The binder covers a surface of 5-formyltetrahydrofolate cyclo-ligase from Glycomyces that combines an arginine-rich helix, several neighboring loops and a short stretch of strand. It is a nanobody, numbered sequentially along its chain.

Target: MHESKRAARRALLEARTAMPGAARAAADVATWKSLRDFLIEAVDEGATVAAYRPFGAEPGSALEPELPERLAVVYRVIVPVLLPDNDLAWERVSGETAQEEPGRPEPEQAGGPPRIEDAAAVIVPGLAVSHDGMRLGRGGGSYDRALARVGPGVPVVALLRDGEFGVEVPAEPHDRPVTGVITPSKGFVSLR

Starting nanobody: QVQLQESGGGLVQAGGSLRLSCAASGRTDDVLIMGWFRKAPGKEREFVAAIDLSGGPTYYADSVKGRFAFSRDNAKNTVYLQMNSLKPEDTAVYYCVADYEAGGDDFKEEDFDYWGQGTQVTVSS

The two are predicted to dock like this:
Amino acid sequence: MHESKRAARRALLEARTAMPGAARAAADVATWKSLRDFLIEAVDEGATVAAYRPFGAEPGSALEPELPERLAVVYRVIVPVLLPDNDLAWERVSGETAQEEPGRPEPEQAGGPPRIEDAAAVIVPGLAVSHDGMRLGRGGGSYDRALARVGPGVPVVALLRDGEFGVEVPAEPHDRPVTGVITPSKGFVSLR
Amino acid sequence: QVQLQESGGGLVQAGGSLRLSCAASGRTDDVLIMGWFRKAPGKEREFVAAIDLSGGPTYYADSVKGRFAFSRDNAKNTVYLQMNSLKPEDTAVYYCVADYEAGGDDFKEEDFDYWGQGTQVTVSS
Repeated sequence: MHESKRAARRALLEARTAMPGAARAAADVATWKSLRDFLIEAVDEGATVAAYRPFGAEPGSALEPELPERLAVVYRVIVPVLLPDNDLAWERVSGETAQEEPGRPEPEQAGGPPRIEDAAAVIVPGLAVSHDGMRLGRGGGSYDRALARVGPGVPVVALLRDGEFGVEVPAEPHDRPVTGVITPSKGFVSLR
Repeated sequence: QVQLQESGGGLVQAGGSLRLSCAASGRTDDVLIMGWFRKAPGKEREFVAAIDLSGGPTYYADSVKGRFAFSRDNAKNTVYLQMNSLKPEDTAVYYCVADYEAGGDDFKEEDFDYWGQGTQVTVSS
């Protein structure tokens, strides 16, 4: 299982790194438009959206401003912080809704650090998604743990490059399938 | 492909310090983890330290915790291993390693596809 996943990840990453920069930028613009349109219909303004900060050649990596900041114009955006035990904590993206001054009242939501359980939609990275919605990540298992905490009925959408949807991905017993994917050429594809 | 170039090895007295450097080149944008292994005479390669380059934590083998400090230059694909309070047992060839995948917290040789040539560290009594 691990050796099979490792070989698949290497091949997918190699294809991403071989992508010319202009093609990457065009793919990211198309992906952003589809993501924006999906979220307008799926969640209210000001809702909590869990997203990611693109690393390397991940979808969104060529956007300026970066994906979390783009989303934070409309939504309360949280992004992951990797912990030493490979679990994820979450931090709020700085935006115009954050209170920075001492003595201001805190928002009415639950106190303490942001939680993925509060997300109305979850936007996830991944290298591939199978037809059944199984996501292949970069290893470590941190997103699989985090997605187990997401409420039923909450949309979970993976951002992919073309060719990354429909790839065989071995399922683990407790893996939550994604509910949709976005690719540059097909836009949003529901898997529900 | 990723190429790794170590530097900073040498001879040092017990109790002394060295700083190892590793520069990564090639297709580095997606390198997620970099680290160090070492090979002492008569022993198998052992994990020393690793850092998650996406902003994640640094990991250390128990044998070096508190004595070695791993860091990176955020503007470069370069990582450093500051080795303090060196002991004769730290004598080894130190290899920089890298991979595109996240590891767990139990790093093994086979978790890393890319290896440097190694740099010798010798700690004398």

All structures and all effects of sequence changes described here are computed predictions, not measurements. At the start, the binder's CDR1 lies against target L13, T17, F55 and R138, CDR2 reaches target F55, L82 and P84, and CDR3 meets target R6, R9, R10 and the loop around R138. Each round changes binder residues in the baseline, the best design so far.

Round 1. In what direction, if any, would R27T/S54T/Y59V move predicted binding?

Result: Downward, so the baseline stays. In CDR2, Y59 rests on target P84 and hydrogen bonds to target N86, whereas the short valine keeps no lasting contact. T27 settles against target T17, and T54 still meets target F55. Losing the tyrosine's reach is a plausible cause, though it is not tested alone.

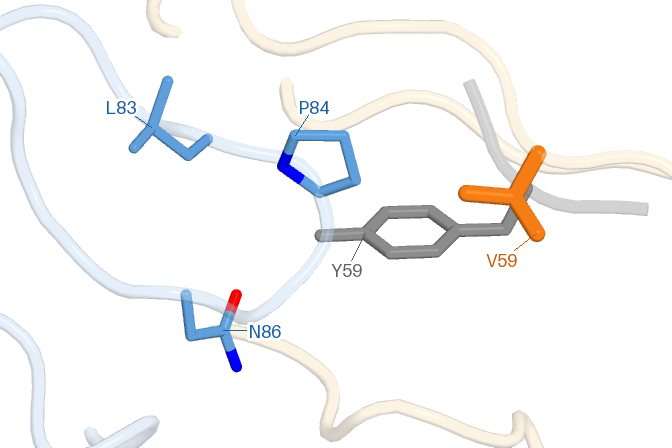
Y59V beside target L83, P84 and N86, with the old side chain gray, the new one orange and target residues blue. Only one of the repeated predictions is pictured each time, with dashes for its possible hydrogen bonds; the discussion ignores those that don't recur across predictions.

Round 2. Should S54F/A102E be considered a gain-of-binding variant in the prediction?

Result: No, it loses heavily and is dropped. Before, S54 touches target F55, while A102 in CDR3 lies on target G139 and bonds backbone to backbone with target R138. Afterward, the binder cannot be placed reliably. Either larger side chain might crowd its site, but there are no dependable contacts to tell us.

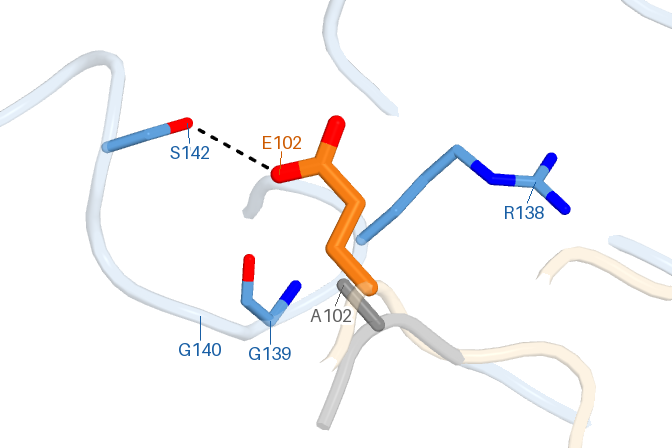
A102E with target R138, G139, G140 and S142.

Round 3. Would D29E be a predicted gain or loss for binding?

Result: A gain, and E29 enters the baseline. D29 in CDR1 only grazes target F55 and G56. Glutamate, one carbon longer, forms a salt bridge with target R24 and lies against target G56 and A57. The extra reach probably lets the same charge find a partner.

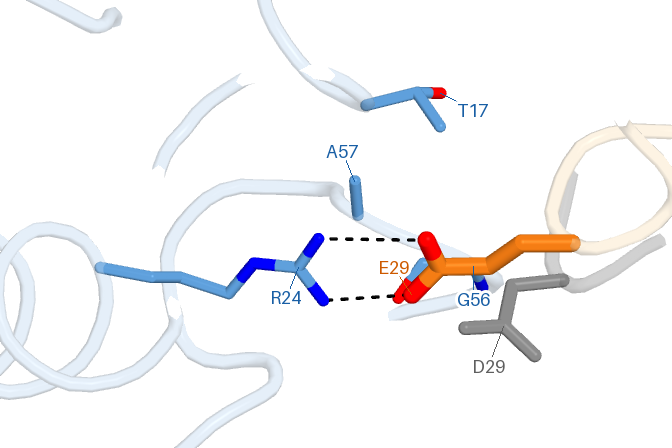
D29E with target T17, R24, G56 and A57.

Round 4. Would S54E be expected to compromise the binder's hold?

Result: Unlikely; the predicted hold stays about the same, and S54 is retained. The binder does adopt a different pose. Position 54 leaves target F55, and the glutamate forms a salt bridge with target R135, bonds to the backbone of target R138 and touches target P125, G137 and Y143. New contacts in another pose need not add up to an improvement.

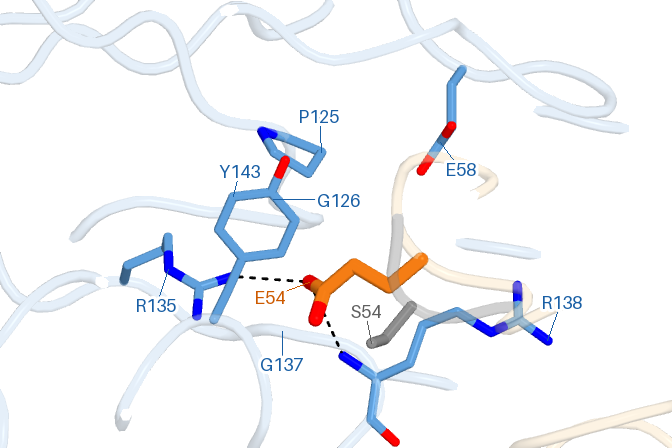
S54E, with the old binder laid onto the new pose, among target E58, P125, G126, R135, G137, R138 and Y143.

Round 5. Which label fits the predicted effect of D52N/S54Q: beneficial, detrimental or neutral?

Result: Beneficial, and both changes are kept. These CDR2 positions keep their partners, N52 against target L82 and Q54 against target F55, while binder Y59 gains a hydrogen bond to the backbone of target P84. A neutral amide may sit more comfortably than a charge beside leucine, although this round cannot separate the two changes.

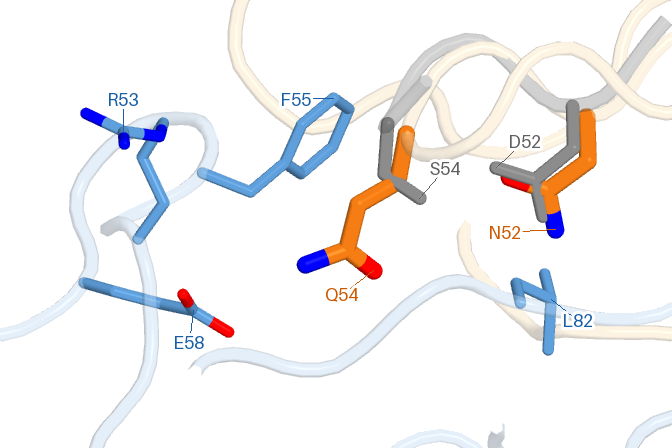
D52N/S54Q with target R53, F55, E58 and L82.

Round 6. Say we engineer E101Q into the binder. Is the prediction a gain, a loss or no real change?

Result: No real change, so the baseline stands. E101 in CDR3 forms salt bridges with target R6 and R9. Glutamine still lies against both, and hydrogen bonds to R9 and the backbone of R6. Those bonds apparently make up for the missing charge.

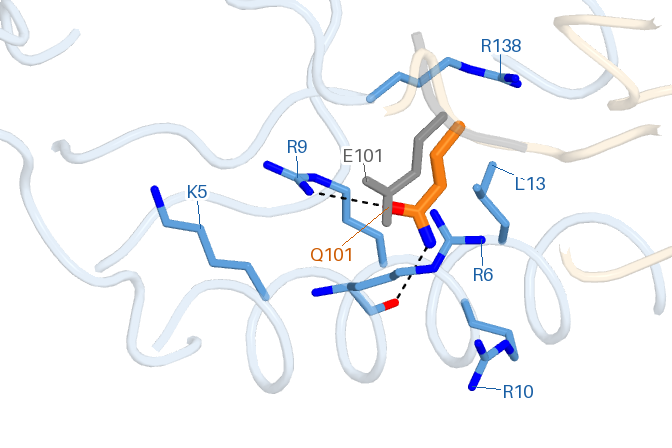
E101Q with target K5, R6, R9, R10, L13 and R138.

Round 7. Which way, if any, would P57V/E101Q/D105T move computed binding?

Result: Upward, and all three join the baseline. V57 in CDR2 covers target L82 and P84, where the proline meets only L82. T105 in CDR3 rests on target D85, a neighbor that could repel an aspartate. Q101 again trades salt bridges for hydrogen bonds, and binder A102 adds a backbone bond to target G140. Since E101Q alone is neutral, the gain probably involves one or both of the other changes.

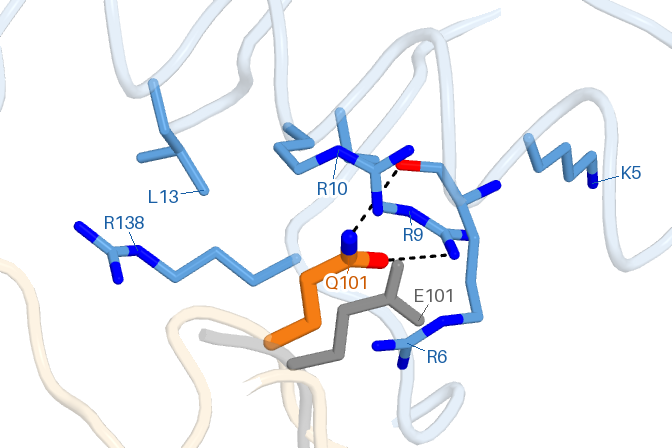
E101Q amid target K5, R6, R9, R10, L13 and R138.

Round 8. Is E29L/T105L/D113Y predicted to be a gain-of-binding variant?

Result: No, it loses a great deal and is set aside. L29 cannot keep the salt bridge to target R24. Y113 in CDR3 leans on target R10 but gives up the aspartate's salt bridges to target R6 and R10. L105 touches target D85 and N86. The pose shifts and other CDR1 contacts fall away, perhaps because charge pairs are removed at two separate sites.

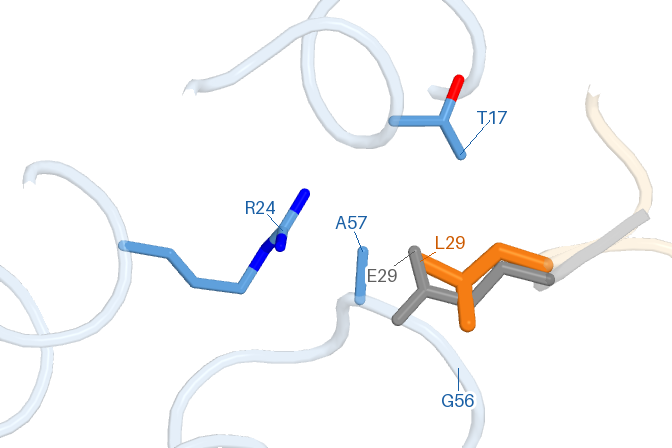
E29L with target T17, R24, G56 and A57.

Round 9. Would E29P/D111P/D113Y be a gain or a loss for modelled binding?

Result: A large loss, leaving the baseline as it is. P29 merely brushes the target, and Y113 again replaces two salt bridges with simple contact against target R10. P111 preserves the bond to target R6, which comes from the binder's backbone. As in round 8, the acids at binder positions 29 and 113 go together, so their separate costs are unknown.

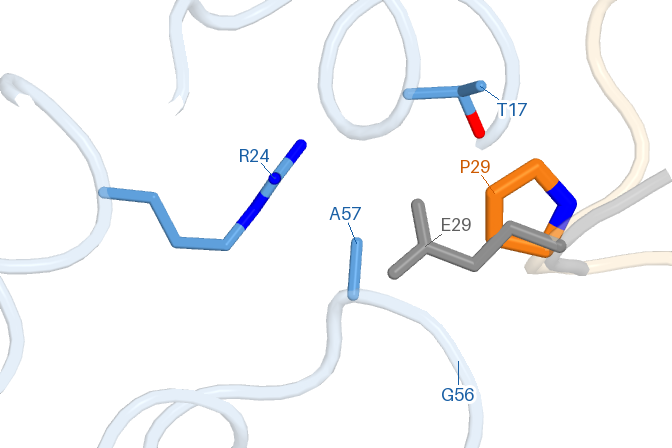
E29P with target T17, R24, G56 and A57.

Round 10. Would D30N/Y100E/A102D likely compromise the predicted hold?

Result: Unlikely; it would probably tighten, and this becomes the baseline. N30 in CDR1 exchanges a salt bridge with target R138 for a hydrogen bond, keeping its bonds to target T17 and the A57 backbone. E100 gives up the tyrosine's contact with target L13 and E14 but retains its backbone bond to R138. D102 adds a hydrogen bond to target N86 and fits against target G139 and G140. That fit may help, but a few neighboring contacts are lost and no change is isolated.

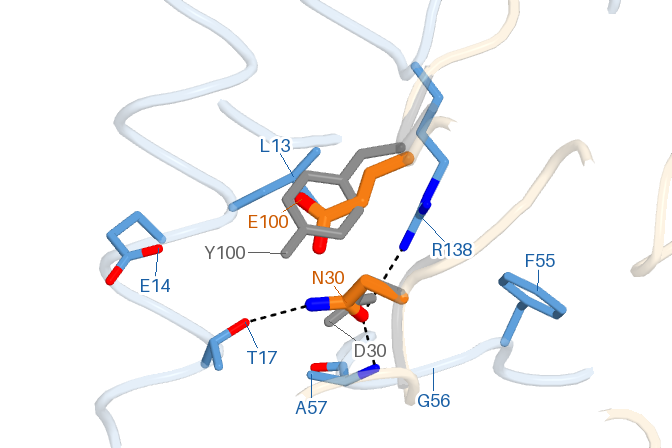
D30N/Y100E with target L13, E14, T17, F55, G56, A57 and R138.

Round 11. Choose one predicted label for L32F/L53F/D113Q: beneficial, detrimental or neutral.

Result: Detrimental, and none is kept. F32 in CDR1 meets target F55 and R138 just as leucine does, and F53 in CDR2 makes fuller contact with F55. However, binder N30 loses its bonds to R138, and Q113 offers a hydrogen bond to target R10 in place of two salt bridges. Crowding by the rings, the lost charge or both could be responsible.

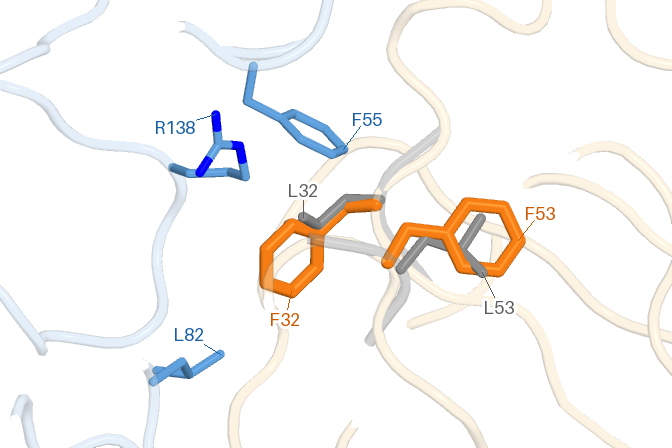
L32F/L53F with target F55, L82 and R138.

Round 12. Say we introduce R27Q/L32M/G104A. Is the computed outcome a gain, a loss or no real change?

Result: Loss, so the baseline holds. Q27 still touches target T17, M32 still meets target F55 and R138, and position 104 remains marginal, so their own contacts explain little. Elsewhere, binder Y59 moves from target P84 to N86, and binder D102 loses its bond to N86, a rearrangement that may be costly.

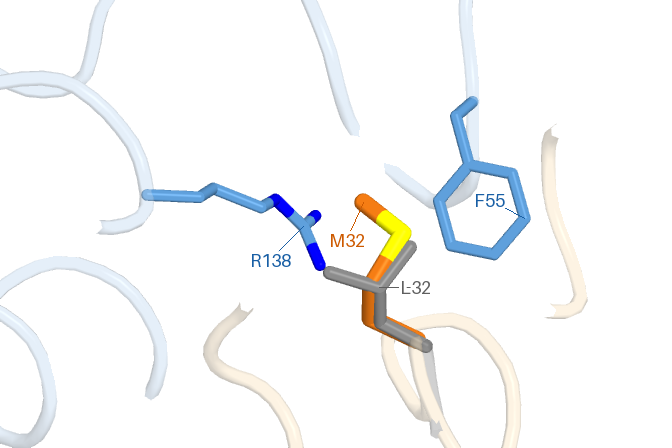
L32M with target F55 and R138.

Round 13. In what direction, if any, would N30F/Q54S move expected binding?

Result: Sharply downward, and the pair is discarded. F30 spreads over target L13, R16, T17 and A57, but its ring cannot make the asparagine's side-chain hydrogen bonds to target T17, A57 and R138. S54 still touches target F55. Since earlier baselines carry that serine, the phenylalanine is the likelier cause, without being proven so.

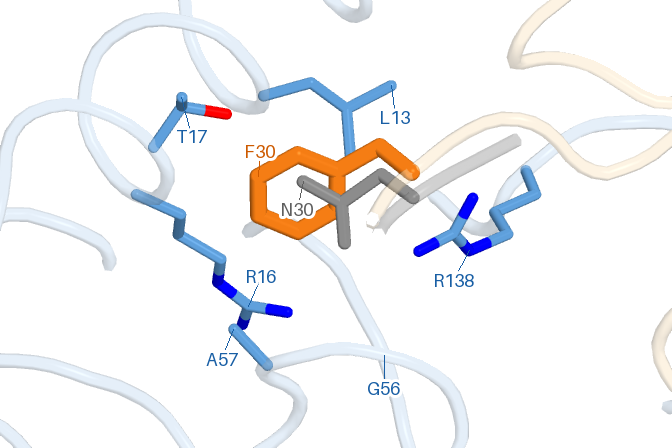
N30F with target L13, R16, T17, G56, A57 and R138.

Round 14. Should N52D be considered a predicted gain-of-binding variant?

Result: No, it loses binding in the prediction, and N52 stays. Both residues touch target L82, but with aspartate, hydrogen bonds disappear between binder N30 and target R138, binder Y59 and target P84, and binder D102 and target N86. This lone reversal supports a role for D52N in round 5. A charge next to leucine may unsettle the surrounding loops.

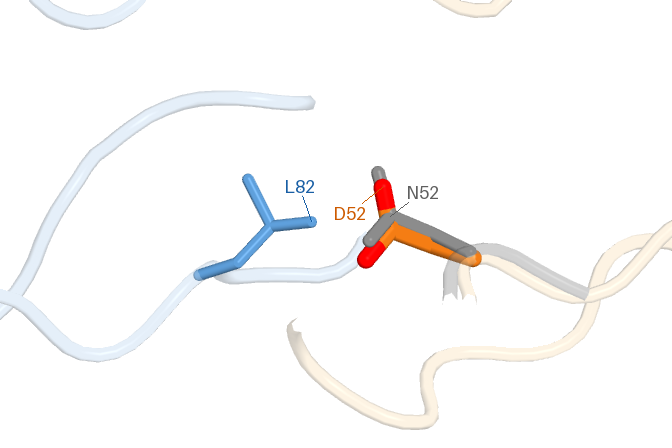
N52D beside target L82.

Round 15. Would D113E be a gain or a loss for computed binding?

Result: Neither one, and D113 is retained. Glutamate keeps the salt bridge to target R10 but not the one to target R6, and binder D111 loses its backbone bond to R6. An acid paired with R10 appears sufficient here.

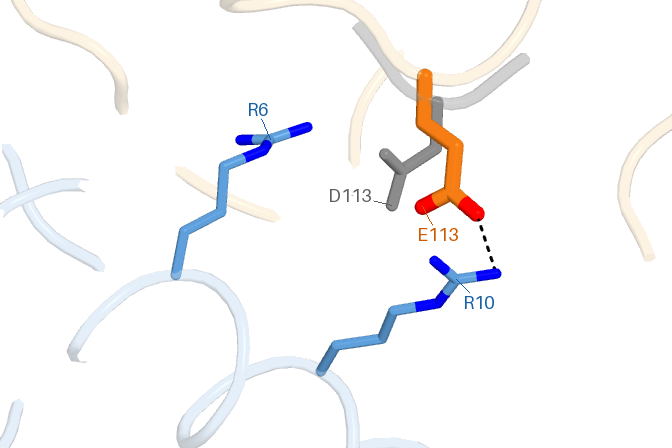
D113E with target R6 and R10.

Round 16. Is E29D/D102N likely to compromise the modelled hold?

Result: Unlikely; it probably stays the same, as does the baseline. N102 reproduces the aspartate's contacts with target N86, R138, G139 and G140, suggesting that shape and hydrogen bonding matter more than charge there. D29 loses the salt bridge to target R24. Despite round 3, that bridge seems dispensable in this setting, unless N102 compensates.

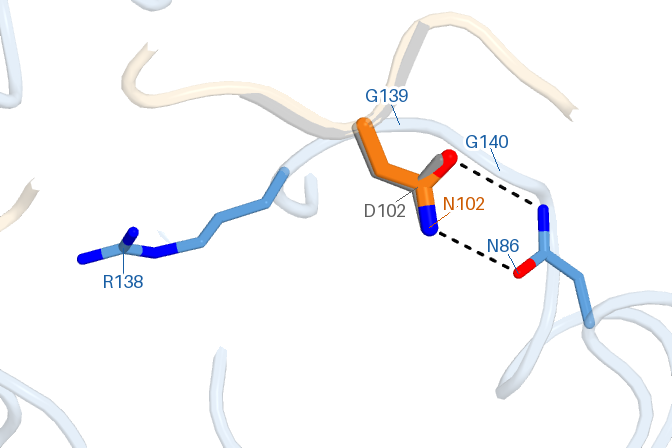
D102N with target N86, R138, G139 and G140.

Round 17. Is E29F/N30D/Y59F predicted to be beneficial, detrimental or neutral?

Result: Strongly detrimental, so nothing carries forward. F29 lies on target G56 and A57 with no bridge to target R24. D30 regains a salt bridge to target R138 but loses touch with target L13 and T17. F59 stays on target P84, yet lacks the hydroxyl that bonds to its backbone. Several polar links vanish together, and the blame cannot be divided.

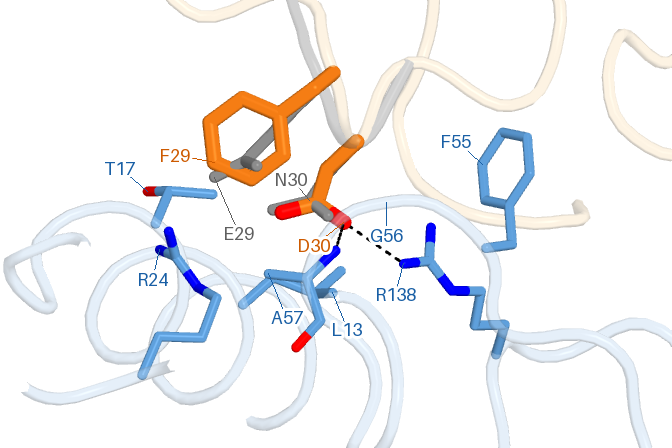
E29F/N30D with target L13, T17, R24, F55, G56, A57 and R138.

Round 18. Say we build in E110G/F112S/D113G. Is the prediction a gain, a loss or no real change?

Result: Loss, and the baseline is unchanged. E110 and F112 in CDR3 only skim target R6, so they have little direct contact to lose. G113 forfeits the salt bridges to target R6 and R10, and binder Y59 and D102 rearrange as in round 12. The missing acid, or a floppier CDR3, could account for the decline.

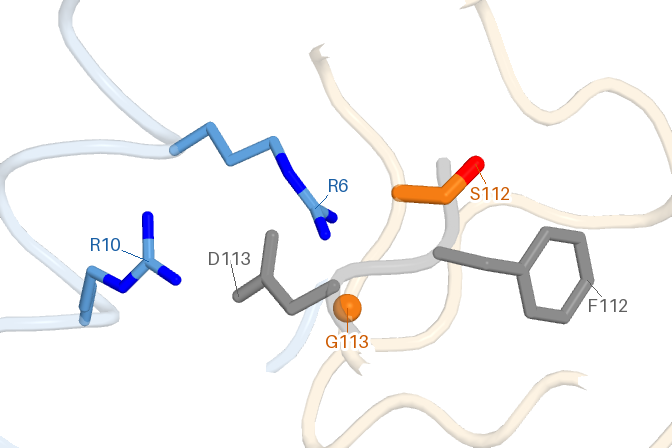
F112S/D113G with target R6 and R10.

The best design is the baseline from round 10, carrying D29E/D30N/D52N/S54Q/P57V/Y100E/E101Q/A102D/D105T. It is predicted to bind far better than the starting nanobody, with a confidently modelled interface.

Final nanobody: QVQLQESGGGLVQAGGSLRLSCAASGRTENVLIMGWFRKAPGKEREFVAAINLQGGVTYYADSVKGRFAFSRDNAKNTVYLQMNSLKPEDTAVYYCVADEQDGGTDFKEEDFDYWGQGTQVTVSS

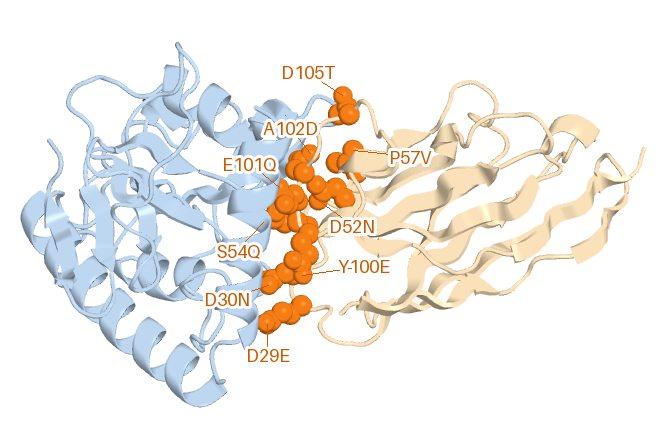
The whole final complex, with the target pale blue, the binder pale orange and side chains that differ from the start shown as orange spheres.

Against the target's arginine-rich helix, the predictions favor an acid at binder position 113, either aspartate or glutamate. Binder D99 also pairs with target R6, though it is never varied, and position 101 accepts glutamine or glutamate. In CDR1, they favor an acid at 29, where glutamate can reach target R24, a small hydrogen-bonding residue such as asparagine at 30, and leucine at 32 against target F55 and R138.

Along target L82 and P84, the favored binder has neutral asparagine at 52, valine at 57 and tyrosine at 59, with glutamine at 54 beside target F55. Binder positions 100 and 102 hold the target's R138 loop through their backbones, and aspartate or asparagine at 102 also reaches target N86.

The clearest single thing to avoid is aspartate at binder position 52. Designs with nonpolar residues at 29 or 30, no acid at 113, or replacements for L32 or Y59 also fare worse in the predictions, as does S54F/A102E, though each of these warnings rests on changes made in combination.